Mutations at the interface between a nanobody and a RelE/ParE family toxin

The target was a bacterial RelE/ParE family toxin from a type II toxin-antitoxin system: MKPLRFVGSSLDDLRSMPATVRHALGIELMTVQYGGEPRDFKPMKAVGADAYEIRYRDIHGAFRVIYVARLADAVYVLHAFQKKTQKTPKSDIDLAARRYKSIGE

The starting binder was a nanobody, numbered sequentially like the target rather than by an antibody scheme: QVQLVESGGGLVQAGDSLRLACAASGITVSDLSMGWFRQAPGKEREYIARIDNIFDIPYYADSVKGRYTISRDNAKNTAYLQMNSLKPEDTANYYCAASTSYLFDSPYVKYDYWGQGTQVTVSS

The predicted pose of the binder on its target:
Amino acid sequence: MKPLRFVGSSLDDLRSMPATVRHALGIELMTVQYGGEPRDFKPMKAVGADAYEIRYRDIHGAFRVIYVARLADAVYVLHAFQKKTQKTPKSDIDLAARRYKSIGE
Amino acid sequence: QVQLVESGGGLVQAGDSLRLACAASGITVSDLSMGWFRQAPGKEREYIARIDNIFDIPYYADSVKGRYTISRDNAKNTAYLQMNSLKPEDTANYYCAASTSYLFDSPYVKYDYWGQGTQVTVSS
């Protein structure tokens, strides 16, 4: 099982979410730590190679976690946010992309 | 001053259940990763369960998996250990522990705060 690494403010952003949302996203991240696939996820090519987005929705809204799992040392959590629109905002994509580059340096 | 106080121990028969409580003061349980350990006489302290402070995901040692359940009640500032199908080898002094560290960075967790313990004795 790979450890999680939280880039930038991604841990604090997760902490700001409702407890039931954090628990559900944590289950999905734990699945990724064991080399499995989340129940609902998609590639995020605009963020970087091997970047993916976990997708979760409940009564609190739609939530997203952008991560990289291919690196041998850890699963990197690049960005966590509540989706307020149908498309992921460019600002969230750009933030995740900057954080993606920071893990390579 | 941070303090952890265990309760709910006692003498029971094999197959019985017990629920231990760990009441915290001086710190908020929701900010803590909580753990339970046990120590039988003449043995080293054994990790048995923990629950992380971010996702609220429980983890168990193989020796208790399927029989024990860790939980917390943030409104009561208390962590719990439900112990089912108790066996004589579960006889030990049970300790709760707490850490401000994140459990996801390493399989090894350093616990900053410890309770005094509560005795559980399981007769055959």

All structures and binding outcomes were computed, and none was measured experimentally.

The first variant put arginine in place of the binder's Ile54 and glutamate in place of Asp105. Ile54, in CDR2, had packed against target Leu11 and Arg15, with a backbone hydrogen bond to Arg22; Asp105, in CDR3, had grazed target Pro3, Leu4 and Arg5. Per the model, binding fell sharply from that of the starting design. No reliable pose emerged, possibly because the new arginine brought positive charge close to two target arginines.

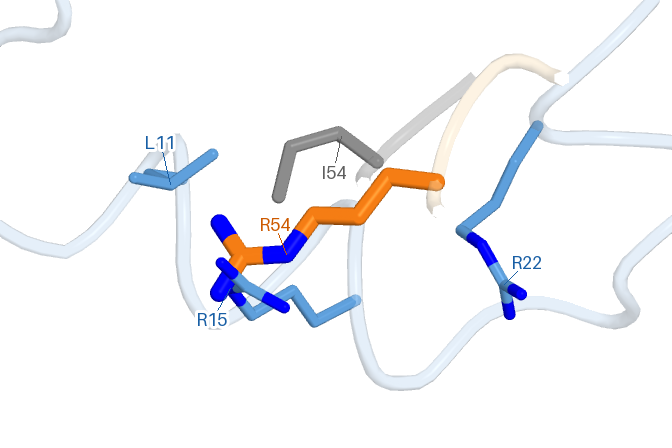
Arginine in place of Ile54, overlaid on the earlier pose near target Leu11, Arg15 and Arg22, with old side chains gray, new ones orange and target residues blue. Only one of the repeated predictions is pictured each time, with dashes for its possible hydrogen bonds; the discussion ignores those that don't recur across predictions.

The next variant carried valine in place of Ile57, histidine in place of Leu103, arginine in place of Tyr108 and phenylalanine in place of Tyr111. Only Ile57 had made steady contacts, with target Gly26, Ile27 and Met30. These mutations raised predicted affinity and were kept. Val57 covered the same hydrophobic patch and His103 brushed target Leu4, Arg5 and Phe6, which hardly explained the gain.

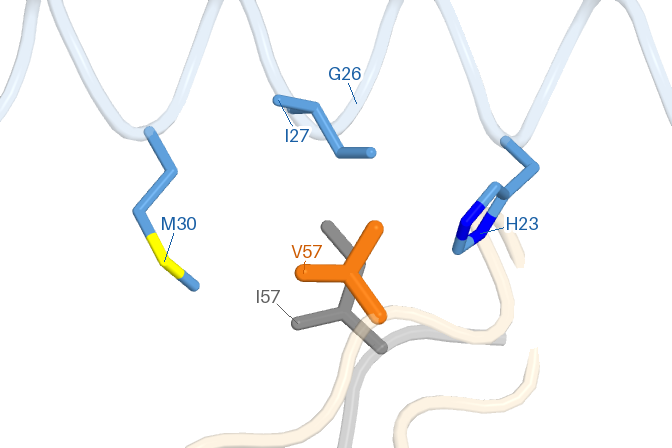
Valine in place of Ile57, beside target Gly26, Ile27 and Met30.

Aspartate was then tried in place of Tyr102, which lay against target Leu11, with arginine in place of Asp105, which now rested on target Pro3. Grafting these onto the best design so far improved its modelled grip, and both were carried forward. Asp102 made no steady contact, Arg105 met target Phe6, and the pose shifted, breaking the hydrogen bonds from Phe55 and Asp56 to target His23. The binder's Phe104, however, gained packing on target Gly26, a backbone hydrogen bond to Gln33 and a backbone-to-backbone bond with Leu4. This pairing with a target strand may have outweighed the losses.

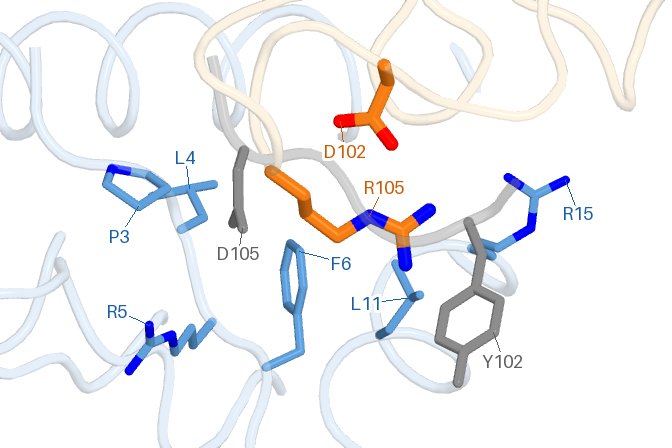
Arginine in place of Asp105 and aspartate in place of Tyr102, near target Pro3, Phe6 and Leu11.

Another variant had leucine in place of Phe55, tryptophan in place of Asp56 and tyrosine in place of Arg105. Phe55 had nestled among target Leu4, Phe6, Leu14, Arg22, Gly26 and Leu29, while Asp56 skimmed Arg22 and His23 and Arg105 touched Phe6. Scoring suggested much poorer binding than for the best design so far, and no dependable pose was found. Leucine may have underfilled the largely hydrophobic pocket, although the bulky tryptophan could also have interfered.

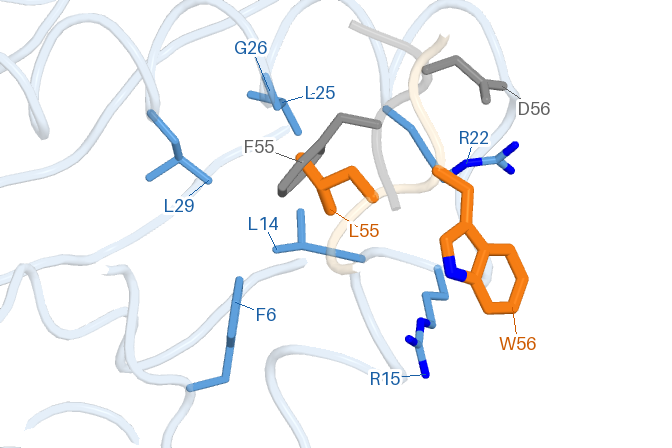
Leucine in place of Phe55 and tryptophan in place of Asp56, near target Phe6, Leu14 and Arg22.

Tyrosine in place of Phe55 was combined with arginine in place of Phe104 and leucine in place of Arg105. Besides the pocket and Phe6 contacts, this involved the hydrogen bonds of Phe104 and its packing on target Leu4, Gly26 and Met30. The binder was now predicted to bind far less readily, and its position was uncertain. Burying a hydroxyl and a charge against nonpolar surfaces was plausibly costly.

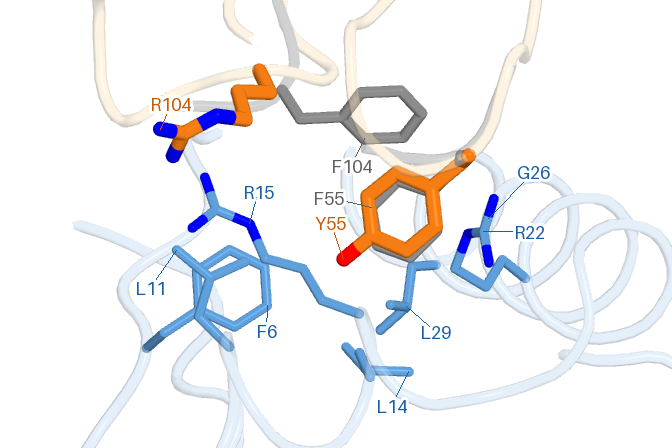
Tyrosine in place of Phe55 and arginine in place of Phe104, near target Phe6, Leu14 and Leu29.

Asparagine in place of Val57 came next, with leucine in place of both Phe104 and Arg105. Val57 had covered target Gly26, Ile27 and Met30, and the other two had lain around target Leu4 and Phe6. Modelled binding dropped far below that of the best design so far, with no convincing complex. A polar amide probably suited the helical patch poorly, and leucine lacked the broad face of Phe104.

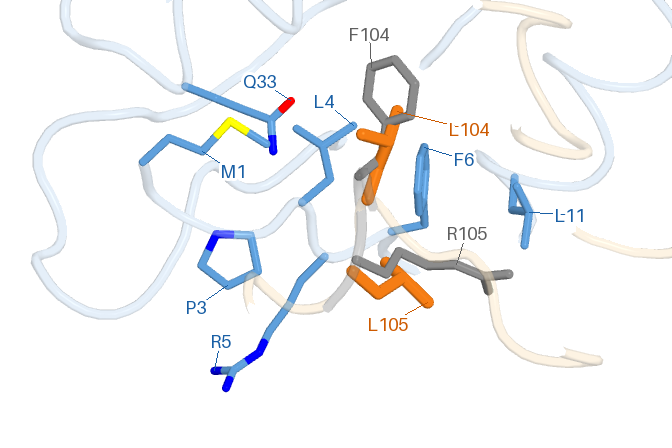
Leucine in place of Phe104 and Arg105, near target Leu4, Phe6 and Gln33.

A further variant placed aspartate at Ser30, arginine at Ile54, tyrosine at Phe55 and glycine at Arg105. Ser30, in CDR1, had grazed target Arg15, Ile54 now packed on target Phe6 and Leu11, Phe55 filled its pocket, and Arg105 touched target Phe6. The effect was a large loss of predicted affinity. The model could not place the binder, again consistent with a need for nonpolar side chains at 54 and 55.

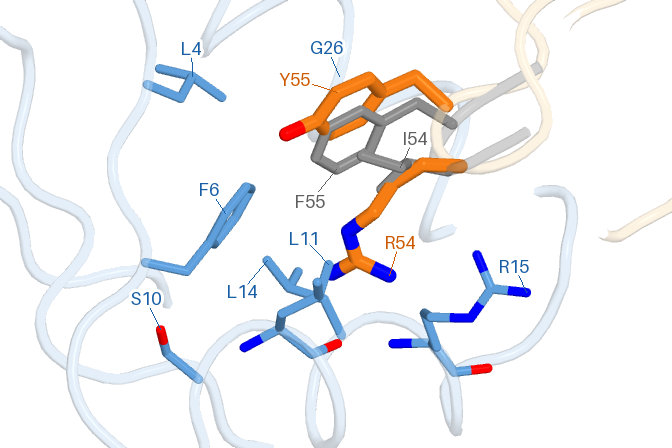
Tyrosine in place of Phe55 and arginine in place of Ile54, overlaid on the earlier pose near target Phe6, Leu11 and Arg15.

CDR3 then received asparagine in place of Thr100, aspartate in place of Arg105 and proline in place of Ser106. Only Arg105 had held a steady contact, with target Phe6. Adding these to the best design so far tightened its predicted grip, and all three were retained. In a shifted pose, Asp105 lay on target Pro3 and Pro106 on Met1, while Asn100 stayed clear. Ile54 regained target Arg15, and both hydrogen bonds to His23 returned, although Phe55 left Leu4 and Phe104 left Gly26 and Met30. Proline may have stiffened the loop in a shape that fitted the target's N-terminus.

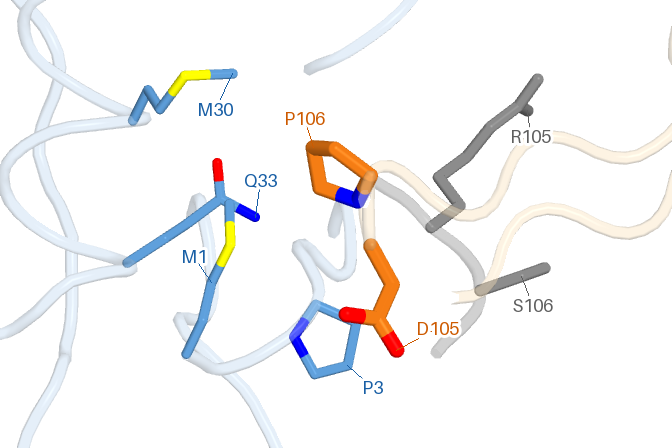
Aspartate in place of Arg105 and proline in place of Ser106, near target Met1 and Pro3, with the old binder overlaid on the new pose.

Phenylalanine in place of Tyr59, which had glanced off target Tyr34, was paired with tryptophan in place of Pro106, which sat on target Met1. Scoring pointed to poorer binding, and the pair was dropped. Phe59 packed against target Met1 and Tyr34, but Trp106 found no steady partner. Pro107 also lost Met1, and Arg108 lost a hydrogen bond to its backbone, suggesting that the loop depended on Pro106 to hold the N-terminus.

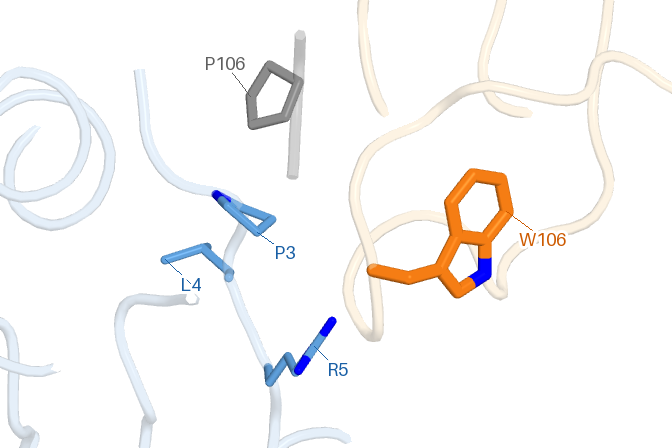
Tryptophan in place of Pro106, near target Pro3, Leu4 and Arg5, with the old binder overlaid on the new pose.

The following variant had arginine in place of Tyr59, leucine in place of Phe104 and isoleucine in place of Pro106. These had respectively grazed target Tyr34, packed on Leu4 and Phe6, and touched Met1. The binder was expected to engage the target much less readily. The pose moved, and Arg59 reached target Met30 and hydrogen-bonded to Gln33. Leu104 and Ile106 preserved the packing partners, but the bonds from position 104 to Gln33 and from Arg108 to Met1 disappeared, so hydrophobic contact alone seemed insufficient.

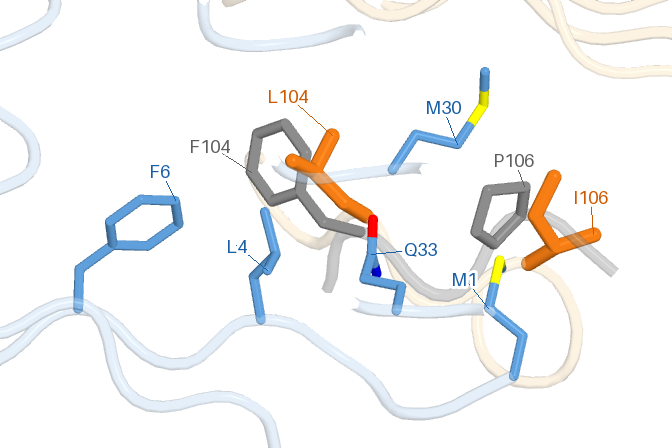
Leucine in place of Phe104 and isoleucine in place of Pro106, near target Met1, Leu4 and Phe6.

In CDR1, asparagine was introduced in place of both Val29 and Asp31, with tyrosine in place of Met34. None had touched the target steadily. According to the model, binding improved, and this became the best design so far. The new residues also stayed off the target, and only Tyr59 gained a contact, with target Met1. The contacts left the improvement largely unexplained, though an indirect effect on loop shape was possible.

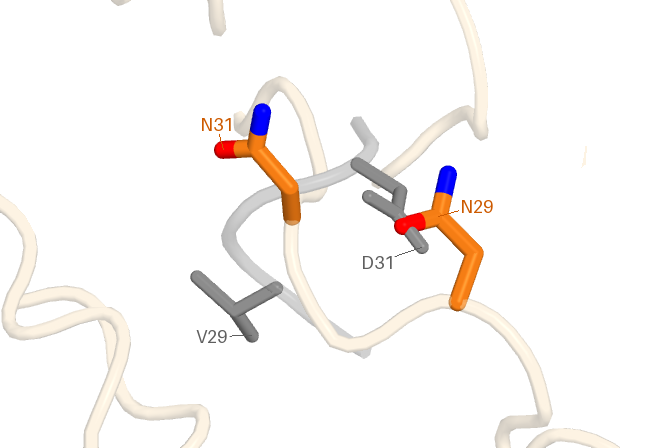
Asparagine in place of Val29 and Asp31, with the old binder overlaid on the new pose and no target residue near enough to draw.

Asparagine in place of Ile54 was tested with glutamate in place of Phe104 and tyrosine in place of Arg108. Ile54 had packed on target Leu11 and Arg15, Phe104 on Leu4 and Phe6, and Arg108 had bonded to the Met1 backbone. Together they greatly lowered predicted affinity, leaving no trustworthy pose. Making a hydrophobic anchor polar in each of two loops was a likely cause.

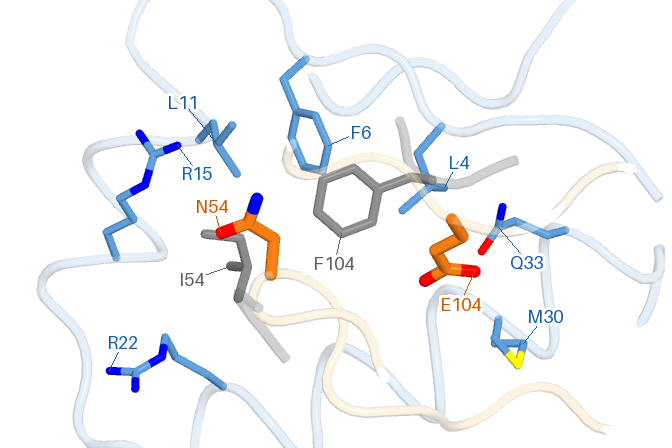
Glutamate in place of Phe104 and asparagine in place of Ile54, overlaid on the earlier pose near target Leu4, Phe6 and Leu11.

Isoleucine was next put in place of both Val57 and Pro107, with glutamine in place of Pro58. Val57 had covered its helical patch, Pro58 had brushed target Met30, and Pro107 had rested on target Met1. Grafting these onto the best design so far greatly loosened its modelled grip. Ile57 kept the same partners, Gln58 had none, and Ile107 turned to target Tyr34. Among other rearrangements, Ile54 traded target Arg15 for Phe6, Tyr59 left Met1 and Phe104 left Phe6. Since Ile57 had been tolerated originally, removing two rigid prolines seemed the likelier cause.

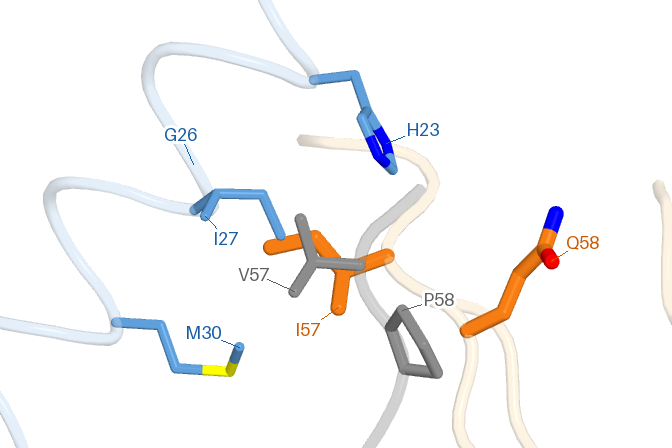
Isoleucine in place of Val57 and glutamine in place of Pro58, near target Gly26, Ile27 and Met30.

Glutamine in place of Phe55 accompanied leucine in place of both Pro106 and Arg108. Phe55 had occupied the pocket around target Phe6, Leu14 and Leu29, and the other two had held target Met1. Scoring indicated far weaker binding, with no settled pose. Glutamine was probably too polar for the pocket, and leucine could not offer the hydrogen-bonding side chain of arginine.

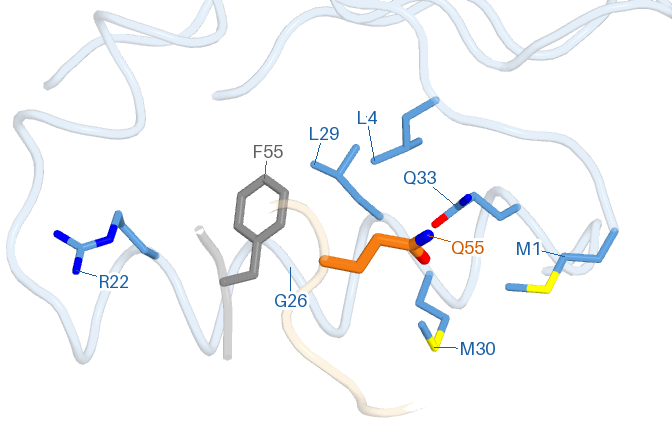
Glutamine in place of Phe55, overlaid on the earlier pose near target Arg22, Gly26 and Leu29.

Another variant carried lysine in place of Ser101, phenylalanine in place of Asp105 and serine in place of Pro106. Ser101 had no steady partner, whereas the others lay on target Pro3 and Met1. The binder was now computed to bind much less readily. Lys101 stayed clear and Ser106 only skimmed target Pro3. Phe105 took over the packing on target Leu4 and the bond to Gln33, while Phe104 lost both, along with its backbone pairing. The loop appeared to have slipped out of register.

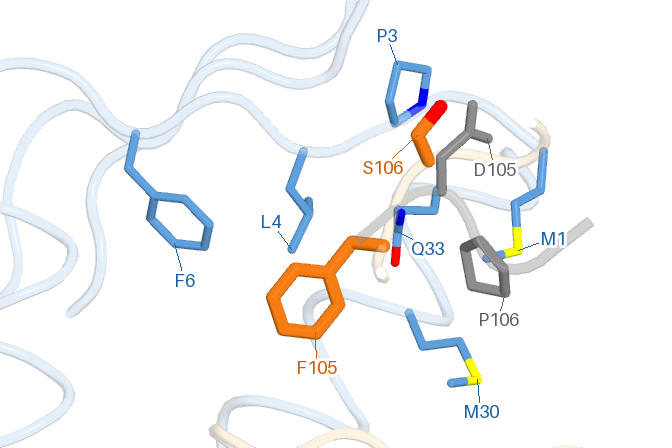
Phenylalanine in place of Asp105 and serine in place of Pro106, near target Pro3, Leu4 and Gln33.

Valine in place of both Ile54 and His103 was combined with proline in place of Asp102 and phenylalanine in place of Asp105. Ile54 had touched target Leu11 and Arg15, His103 had grazed Leu4, Asp105 had met Pro3, and Asp102 had been free. Per the model, binding declined steeply. Val54 preserved the isoleucine's contacts, Pro102 brushed target Leu11 and Arg15, Val103 had no steady partner, and Phe105 spread over target Met1, Lys2 and Pro3. Phe104 lost its backbone pairing, and Pro107 and Arg108 released target Met1, again suggesting a disturbed CDR3.

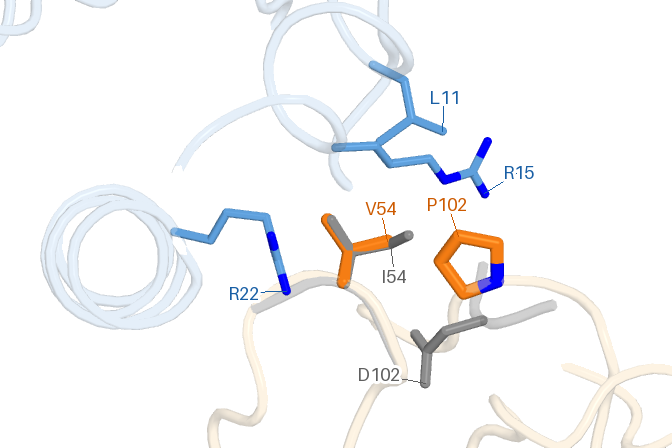
Valine in place of Ile54 and proline in place of Asp102, near target Leu11, Arg15 and Arg22.

Isoleucine in place of Phe55, the pocket residue, was tried with valine in place of Asp105, which lay on target Pro3. The pair cut predicted affinity heavily, and no credible pose remained. As with leucine earlier, an aliphatic side chain may have been unable to fill the space of the flat ring.

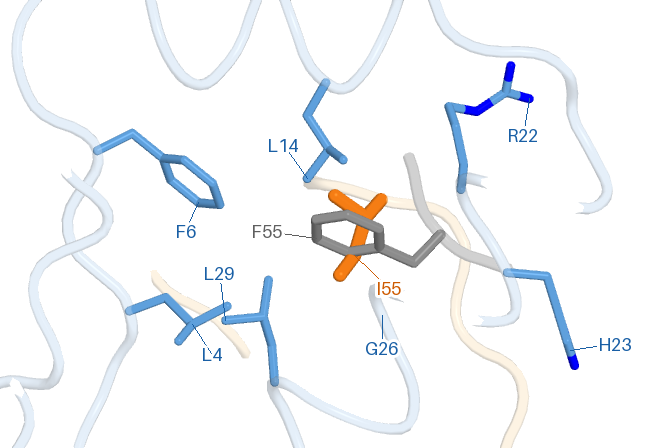
Isoleucine in place of Phe55, near target Phe6, Leu14 and Leu29.

Alanine in place of Ile54, histidine in place of Phe55 and leucine in place of Val57 were joined by tyrosine in place of Arg108. The first three had packed against the target's helices, and Arg108 had bonded to target Met1. On the best design so far, these mutations severely weakened the modelled grip. The binder adopted a different pose, with His55 on target Ala24 and Arg39, Leu57 grazing Arg39, and neither Ala54 nor Tyr108 in steady contact. CDR2 had probably lost too much hydrophobic fit to stay in its site.

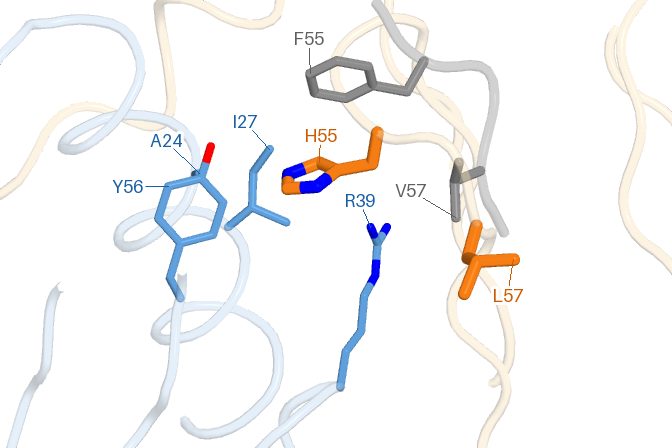
Histidine in place of Phe55 and leucine in place of Val57, near target Ala24, Ile27 and Arg39, with the old binder overlaid on the new pose.

The best design overall was the variant that added Asn29, Asn31 and Tyr34 to the earlier retained mutations. It was predicted to bind far better than the starting design, through a confidently modelled interface, and had this sequence: QVQLVESGGGLVQAGDSLRLACAASGITNSNLSYGWFRQAPGKEREYIARIDNIFDVPYYADSVKGRYTISRDNAKNTAYLQMNSLKPEDTANYYCAASNSDHFDPPRVKFDYWGQGTQVTVSS

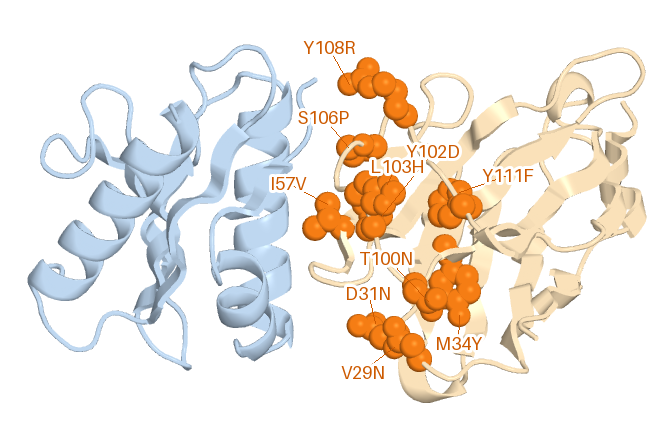
The final complex, with the target pale blue, the binder pale orange and side chains that differ from the start as orange spheres.

Because mutations always came in groups, the preferences at single positions remained inferences. In CDR2, the predictions favored phenylalanine at 55, in the pocket formed by target Phe6, Leu14, Arg22, Gly26 and Leu29. They favored branched hydrophobic neighbors, with Ile54 against target Leu11 and Arg15 and Val57 against Gly26, Ile27 and Met30, supported by backbone hydrogen bonds to Arg22 and His23. In CDR3, they favored Phe104 packing on target Leu4 and Phe6, with its backbone bonded to Leu4 and Gln33. Beyond it they favored a small, polar Asp105 beside target Pro3, rigid prolines at 106 and 107 on Met1, and Arg108 bonded to the Met1 backbone. They argued against any tested replacement of either phenylalanine, polar or charged side chains at 54 and 57, hydrophobic ones at 105, and removal of the prolines that appeared to hold the loops in shape.